# Shaping a minibinder against a BLUF domain-containing protein

A tyrosine in a loop marks this site on a BLUF domain-containing protein. Near it lie strands bearing valine, isoleucine, leucine and asparagine side chains, and a helix near the end of the chain.

Target sequence: MPHTLCYVSSAKSSLTDLDIDHLFRVNKRNNTKYGISGILVYNYGNFLQILEGDKQTIYFLFEKISQDSRHNNIIKLIDASTDEHIFEGYDSGFVIVENSKKLNQLKKYLDWVKEAELNTVDKIINIVENFIVKK

Starting binder, 92 residues: GPKVKITYTVETKKKEVVITIERSDGKTFTVKVPFDKKDFKGDDSPDDDDYKPNAIVFPNEDDPNAVTVILFRVDKKTGMAPDQKVITVKIN

Structure prediction before any mutation:
């Protein structure tokens, strides 16, 4: 059953840049291996992740994510069956967004999604735009 | 711009976020942000005990004397935050 889970969390302040980079690589590899599309955004010490795919697979992955000691303060924002996955065709299917160039590319992609008038994705777009934090 | 280290604690019983900002010059600032139920849709529920406050905090790149706070109310049963409020908080 198609499903979307979205959460935010805070990185532990003790993590080095290398710890964060390793987290990115493992997260992308695992999500790709399990056929999960979506994004992981890292901005100012906070994470936003969107997982799109099979419900049981997402719950399995989220359990592991929830036990990961490298972040805390995990808040679910979406946990619902969805008819559409908006990141399935975005770049490689699952994308790590961790610098200003990738944040700008994500913003442009979301603008295009909004122009398609896909009302079912308005909540996702609003959450991501709030998290990106305007300059 | 100035480098800052931000830490925060959610005080559930007081319904507030305590934000500590540590600048690279060693100065620290503490700001308390109350959760006002008027800031969230669905505040007409008679059962506020169903939710607990939570937040995430960012620096404001446009104003080194401000932080951006995203406030959430989190459903105690589901762990879900149905809505959120973005605010800018000045630090003296």
């Amino acid at each position: 059953m198609p499903h979307t889970l979205c959460y935010v969390s805070s990185a532990k302040s003790s993590l080095t840049d290398l710890d964060i980079d390793h987290l990115f690589r493992v997260n992308k590899r695992n999500n790709t291996k399990y056929g999960i599309s979506g994004i992981l955004v890292y901005n100012y010490g906070n994470f936003l992740q969107i997982l799109e795919g099979d419900k049981q697979t997402i719950y399995f992955l989220f359990e592991k994510i929830s036990q990961d000691s490298r972040h805390n303060n995990i808040i679910k924002l979406i946990d619902a069956s969805t008819d559409e996955h908006i990141f399935e065709g975005y770049d490689s299917g699952f994308v790590i967004v961790e610098n200003s160039k990738k944040l700008n590319q994500l913003k442009k992609y979301l603008d295009w999604v909004k122009e398609a008038e896909l009302n079912t994705v308005d909540k996702i777009i609003n959450i991501v735009e709030n998290f990106i934090v305007k300059k | 711009g100035p480098k800052v280290k931000i830490t925060y604690t959610v005080e559930t019983k007081k319904k507030e976020v305590v934000i500590t900002i540590e600048r690279s010059d060693g100065k620290t600032f503490t700001v308390k942000v109350p959760f006002d139920k008027k800031d969230f849709k669905g505040d007409d529920s008679p059962d506020d005990d169903d939710y607990k406050p939570n937040a995430i905090v960012f620096p404001n790149e446009d104003d080194p004397n401000a932080v951006t706070v995203i406030l959430f109310r989190v459903d105690k049963k589901t762990g879900m935050a149905p809505d959120q409020k973005v605010i800018t908080v000045k630090i003296n």

Every structure and outcome here, including any statement about binding, was predicted by computation rather than measured. Each trial made replacements in the parent, the best binder up to that point, which changed only when a variant scored above it.

## Trial 1: Position 61

Changing glutamate 61 to aspartate scored level with the parent. This loop residue kept its hydrogen bond to target Tyr44 but no longer rested against it, so the longer side chain seemed dispensable.

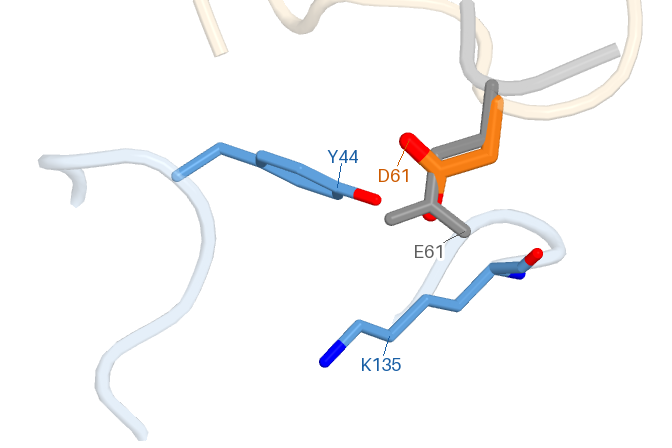
Glutamate 61 to aspartate beside target Tyr44 and Lys135, with the old side chain gray, the new one orange and target residues blue. In every panel, a dashed line is a polar contact in that particular model; the description keeps to bonds found in a majority of the models.

## Trial 2: Position 79

Glutamate 61 stayed, and changing glycine 79 to asparagine scored above the parent and was carried forward. The loop glycine had only grazed target Lys76. Asparagine hydrogen-bonded to the backbone of target Ile74 and made a backbone-to-backbone bond with Lys76, probably fastening the loop in place.

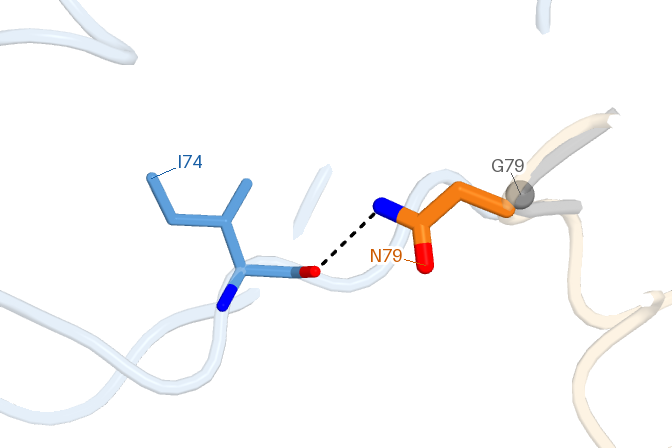
Glycine 79 to asparagine beside target Ile74.

## Trial 3: Positions 61, 81 and 88

Together, glutamate 61 to arginine, alanine 81 to glutamate and threonine 88 to aspartate scored far below the parent. No reliable complex emerged. In the parent, Glu61 lay against target Tyr44 and Lys134, Ala81 shared a backbone hydrogen bond with target Lys76, and Thr88 brushed target Lys135. Arginine near lysine may have been repelled, but no replacement was isolated.

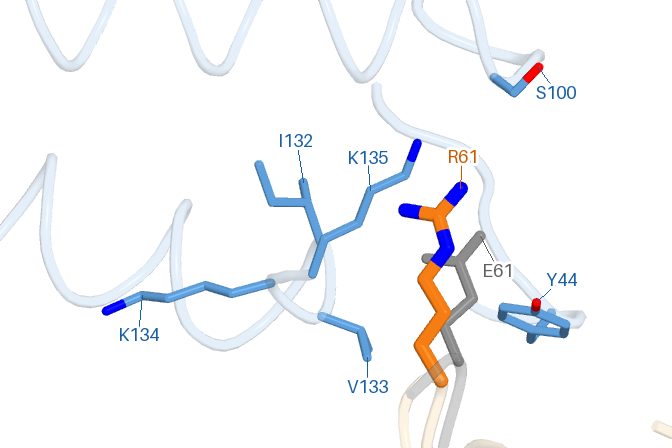
Glutamate 61 to arginine near target Tyr44, Lys134 and Lys135.

## Trial 4: Positions 8 and 45

With tyrosine 8 to lysine and serine 45 to aspartate, the design scored about even with the parent. On the first strand, lysine preserved tyrosine's hydrogen bond to target Ser10, suggesting the ring was unnecessary. Loop position 45 made no lasting contact either way.

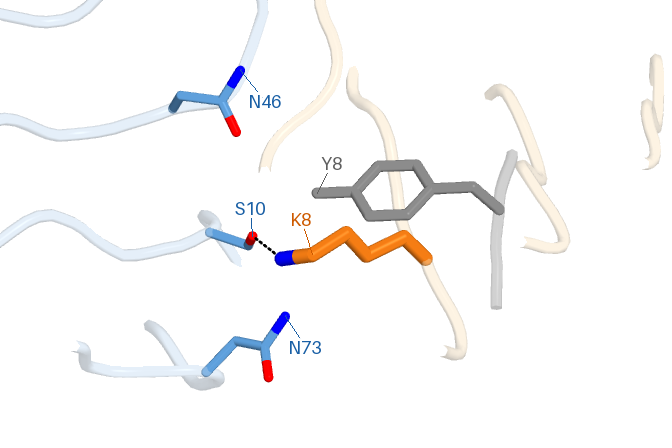
Tyrosine 8 to lysine near target Ser10, Asn46 and Asn73.

## Trial 5: Positions 56 and 58

Isoleucine 56 to valine with phenylalanine 58 to leucine scored below the parent. Both sat on the fourth strand. Val56 traded target Val8 and Phe131 for Asn46, while Leu58 kept Phe131 but lost Tyr44, Asn46 and Val133. The smaller side chains probably covered this largely hydrophobic patch less fully.

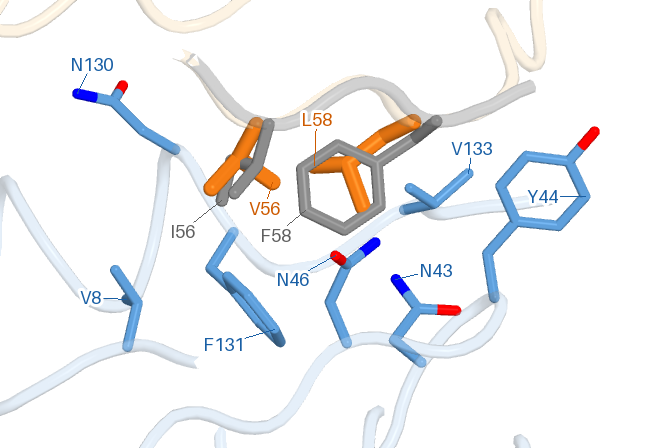
Isoleucine 56 to valine and phenylalanine 58 to leucine near target Val8, Tyr44, Asn46 and Phe131.

## Trial 6: Positions 28 and 56

The pairing of threonine 28 to valine and isoleucine 56 to asparagine scored below the parent. Position 28, on the third strand, stayed clear of the target. Asn56 left target Val8 and Phe131 for Asn46, and binder Ala55 lost its backbone hydrogen bond to target Asn73. A polar amide likely suited those greasy neighbors poorly.

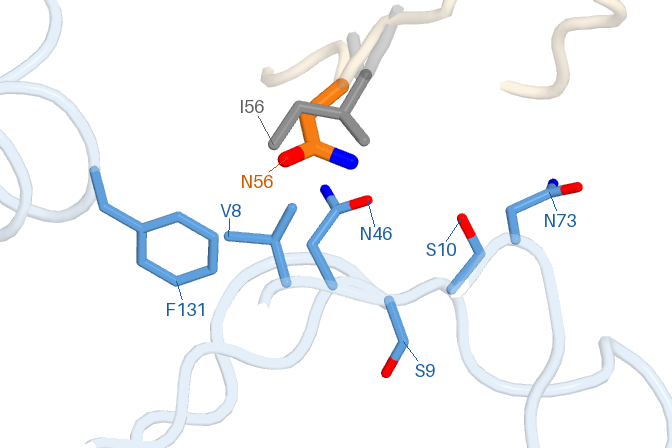
Isoleucine 56 to asparagine near target Val8, Asn46 and Phe131.

## Trial 7: Positions 8, 18 and 72

Combining tyrosine 8 to lysine, valine 18 to isoleucine and phenylalanine 72 to tyrosine scored above the parent, and all three were kept. Lys8 now hydrogen-bonded to target Asn46 and the backbone of Tyr44 instead of Ser10. On the fifth strand, Tyr72 preserved the ring's contacts with target Val8, Ile75 and Leu77, while position 18 remained outside the interface. Lys8 had brought no gain in trial 4, so credit could not be assigned.

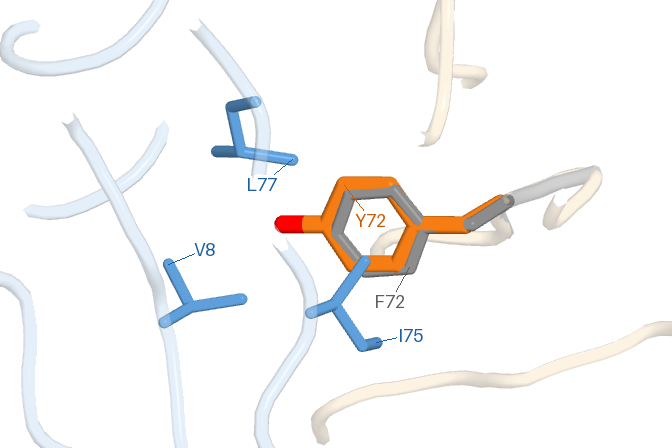
Phenylalanine 72 to tyrosine against target Val8, Ile75 and Leu77.

## Trial 8: Positions 62 and 82

Aspartate 62 to leucine plus proline 82 to lysine scored far below the parent. The binder could not be placed with confidence. In the parent's loops, Asp62 had leaned on target Lys135 and Pro82 had skimmed target Lys123. Removing a negative charge near one lysine and adding a positive charge near another may both have hurt.

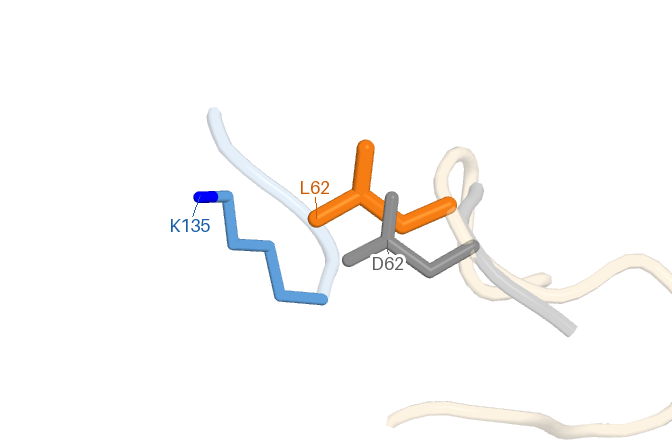
Aspartate 62 to leucine near target Lys135, with the variant overlaid on the parent's pose.

## Trial 9: Position 56

On its own, isoleucine 56 to proline scored far below the parent. Proline still touched target Phe131 but exchanged Val8 for Asn46, and binder Lys8 lost its bond to the target's Tyr44 backbone. Lacking a backbone amide hydrogen, proline may also have distorted the strand.

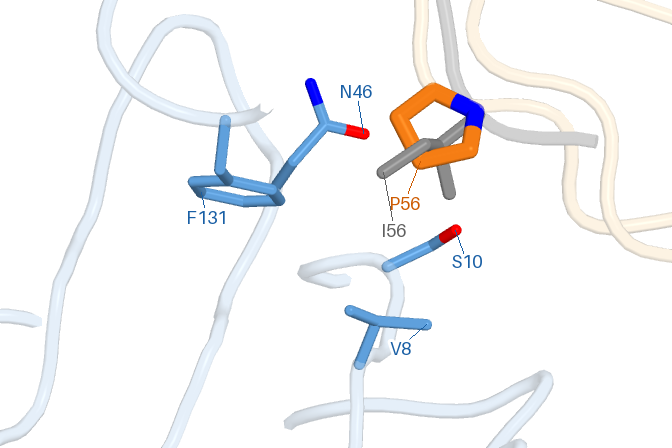
Isoleucine 56 to proline near target Val8, Asn46 and Phe131.

## Trial 10: Positions 22 and 35

Glutamate 22 to threonine with phenylalanine 35 to valine scored above the parent and took its place. Neither position, on the second strand and in a loop respectively, held onto the target before or after. Elsewhere, binder Glu61 gained a hydrogen bond to target Tyr44, and binder Gln84 settled against target Asn130. The benefit was presumably indirect.

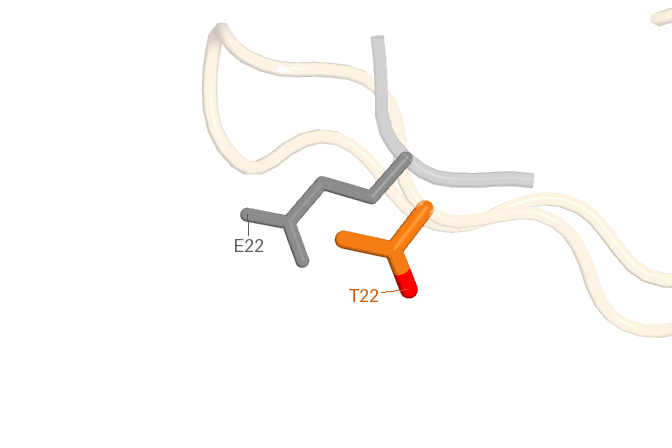
Glutamate 22 to threonine, with no target residue close enough to draw.

## Trial 11: Positions 57 and 80

The variant with valine 57 to lysine and methionine 80 to glutamine scored far below the parent. Strand position 57 kept its backbone hydrogen bond to target Asn46. In the loop, Met80 had stretched across target Lys76, Leu77, Ile78 and Asp79, whereas glutamine reached only Lys76. Binder Asn79 also lost both hydrogen bonds, suggesting that methionine's flexible, nonpolar chain had anchored the loop.

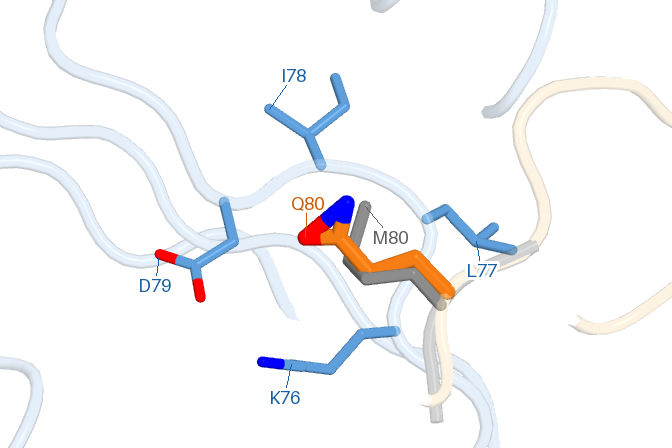
Methionine 80 to glutamine beside target Lys76, Leu77, Ile78 and Asp79.

## Trial 12: Positions 8, 82 and 84

Lysine 8 to leucine, proline 82 to glutamate and glutamine 84 to isoleucine jointly scored far below the parent. The model gave no trustworthy arrangement. Previously, Lys8 had bonded to the target's Tyr44 backbone, Pro82's backbone to target Lys123, and Gln84 had rested on target Ile127 and Asn130. Proline was again lost, and its rigidity may have shaped this loop.

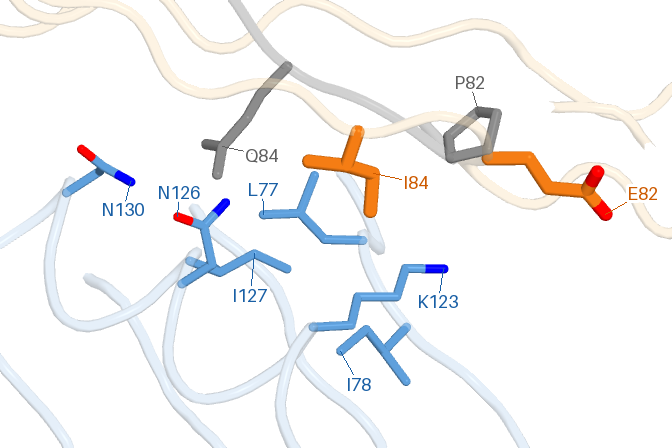
Proline 82 to glutamate and glutamine 84 to isoleucine near target Lys123, Ile127 and Asn130.

## Trial 13: Positions 79 and 80

Changing asparagine 79 to glycine and methionine 80 to glutamate scored far below the parent. The complex became too uncertain to read. The replacements removed the side chain bonded to target Ile74 and put a charge where methionine had met target Leu77, Ile78 and the acidic Asp79. Since the starting binder tolerated glycine, glutamate was the likelier cause.

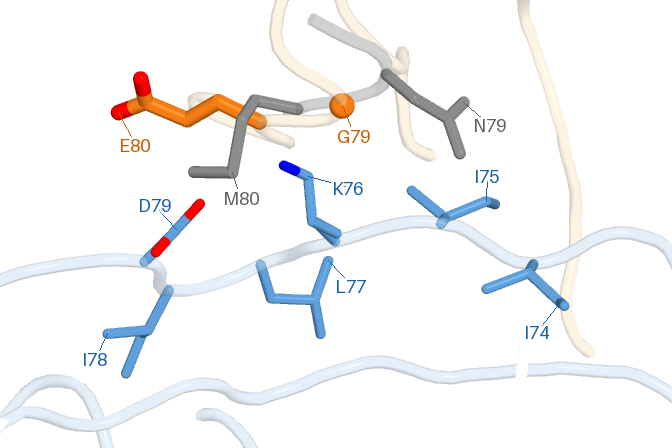
Asparagine 79 to glycine and methionine 80 to glutamate near target Ile74 through Asp79, overlaid on the parent's pose.

## Trial 14: Positions 70 and 86

Isoleucine 70 to serine with valine 86 to aspartate scored on a par with the parent. Both strand residues had lain against target Asn130. They turned instead to target Lys134, serine through a hydrogen bond and aspartate through a salt bridge, perhaps offsetting the lost packing.

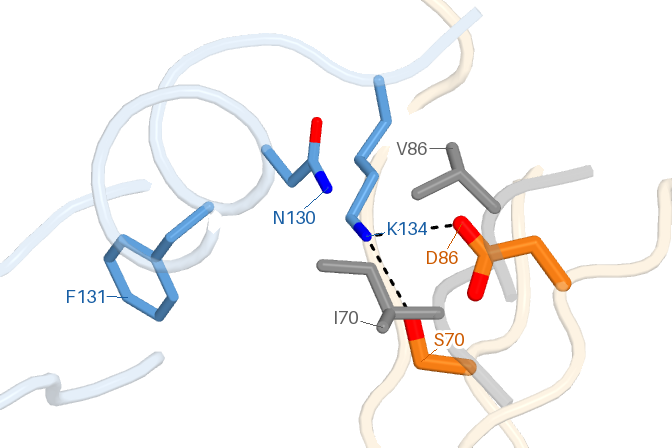
Isoleucine 70 to serine and valine 86 to aspartate near target Asn130 and Lys134.

## Trial 15: Position 8

Changing lysine 8 to phenylalanine scored much the same as the parent. The ring gave up the hydrogen bond to the target's Tyr44 backbone and only brushed target Ser10, Asn46 and Asn73. That bond apparently contributed little.

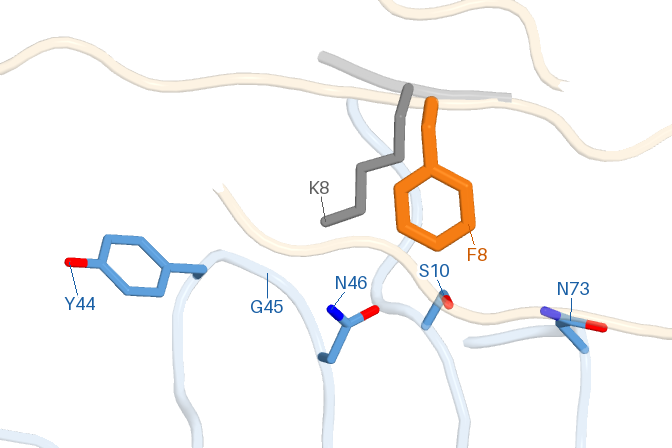
Lysine 8 to phenylalanine near target Ser10, Tyr44, Asn46 and Asn73.

## Trial 16: Position 72

Tyrosine 72 to methionine scored below the parent. The ring had spanned target Val8, Ile75 and Leu77, but methionine retained only Ile75. Binder Asn54 and Ala55 also lost hydrogen bonds to target Asn73. A broad, flat ring probably covered this patch better than a narrow chain.

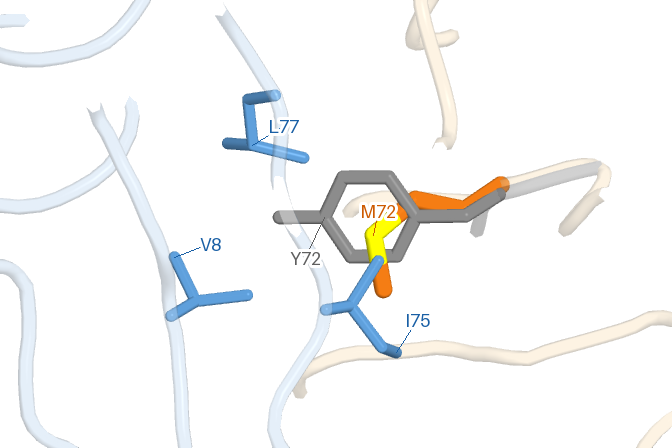
Tyrosine 72 to methionine near target Val8, Ile75 and Leu77.

## Trial 17: Positions 74 and 84

Valine 74 to asparagine together with glutamine 84 to leucine scored far below the parent. No dependable binding arrangement was found. Val74, on the fifth strand, had contacted target Ile75, and Gln84 had met target Ile127 and Asn130. Either reversal of polarity could have been responsible.

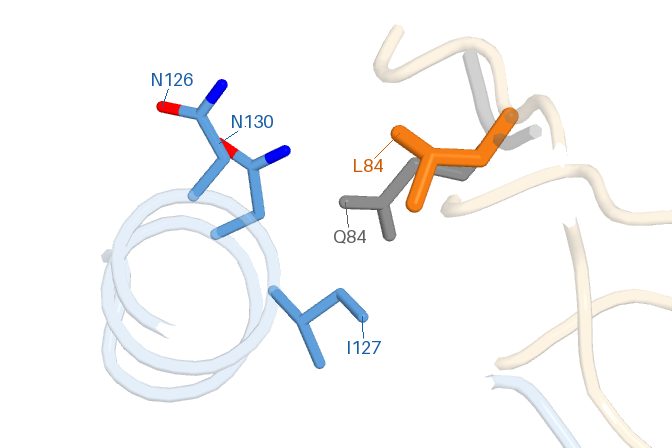
Glutamine 84 to leucine near target Asn126, Ile127 and Asn130, overlaid on the parent's pose.

## What the predictions favor

The best design came from trial 10 and scored far above the start, with a confidently predicted interface. It carried Lys8, Ile18, Thr22, Val35, Tyr72 and Asn79.

Final binder: GPKVKITKTVETKKKEVIITITRSDGKTFTVKVPVDKKDFKGDDSPDDDDYKPNAIVFPNEDDPNAVTVILYRVDKKTNMAPDQKVITVKIN

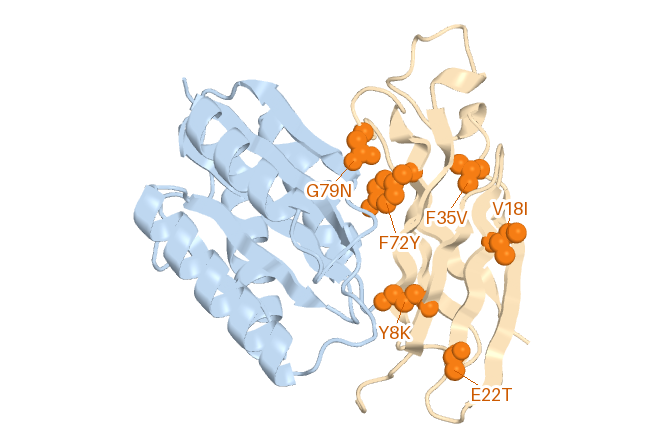
The final complex, with the target pale blue, the binder pale orange and side chains differing from the start as orange spheres.

The predictions favor hydrophobic coverage of target Val8, Ile75, Leu77 and Phe131, supplied by binder Ile56 and an aromatic ring at 72, with Phe58 extending to target Tyr44. They also favor a loop fastened along target residues 74 to 79, with asparagine at binder position 79 bonding to the backbone and methionine at 80 lying alongside. Binder position 8 accepted varied side chains, 61 accepted either acid, and 70 and 86 accepted a polar pair.

The clearest things to avoid are proline at binder position 56 and losing the ring at 72. Combined replacements also argue, less directly, against shrinking 56 and 58, polar residues at 56, 74 or 80, positive charge near the target's lysines, and replacing binder Pro82 or Gln84.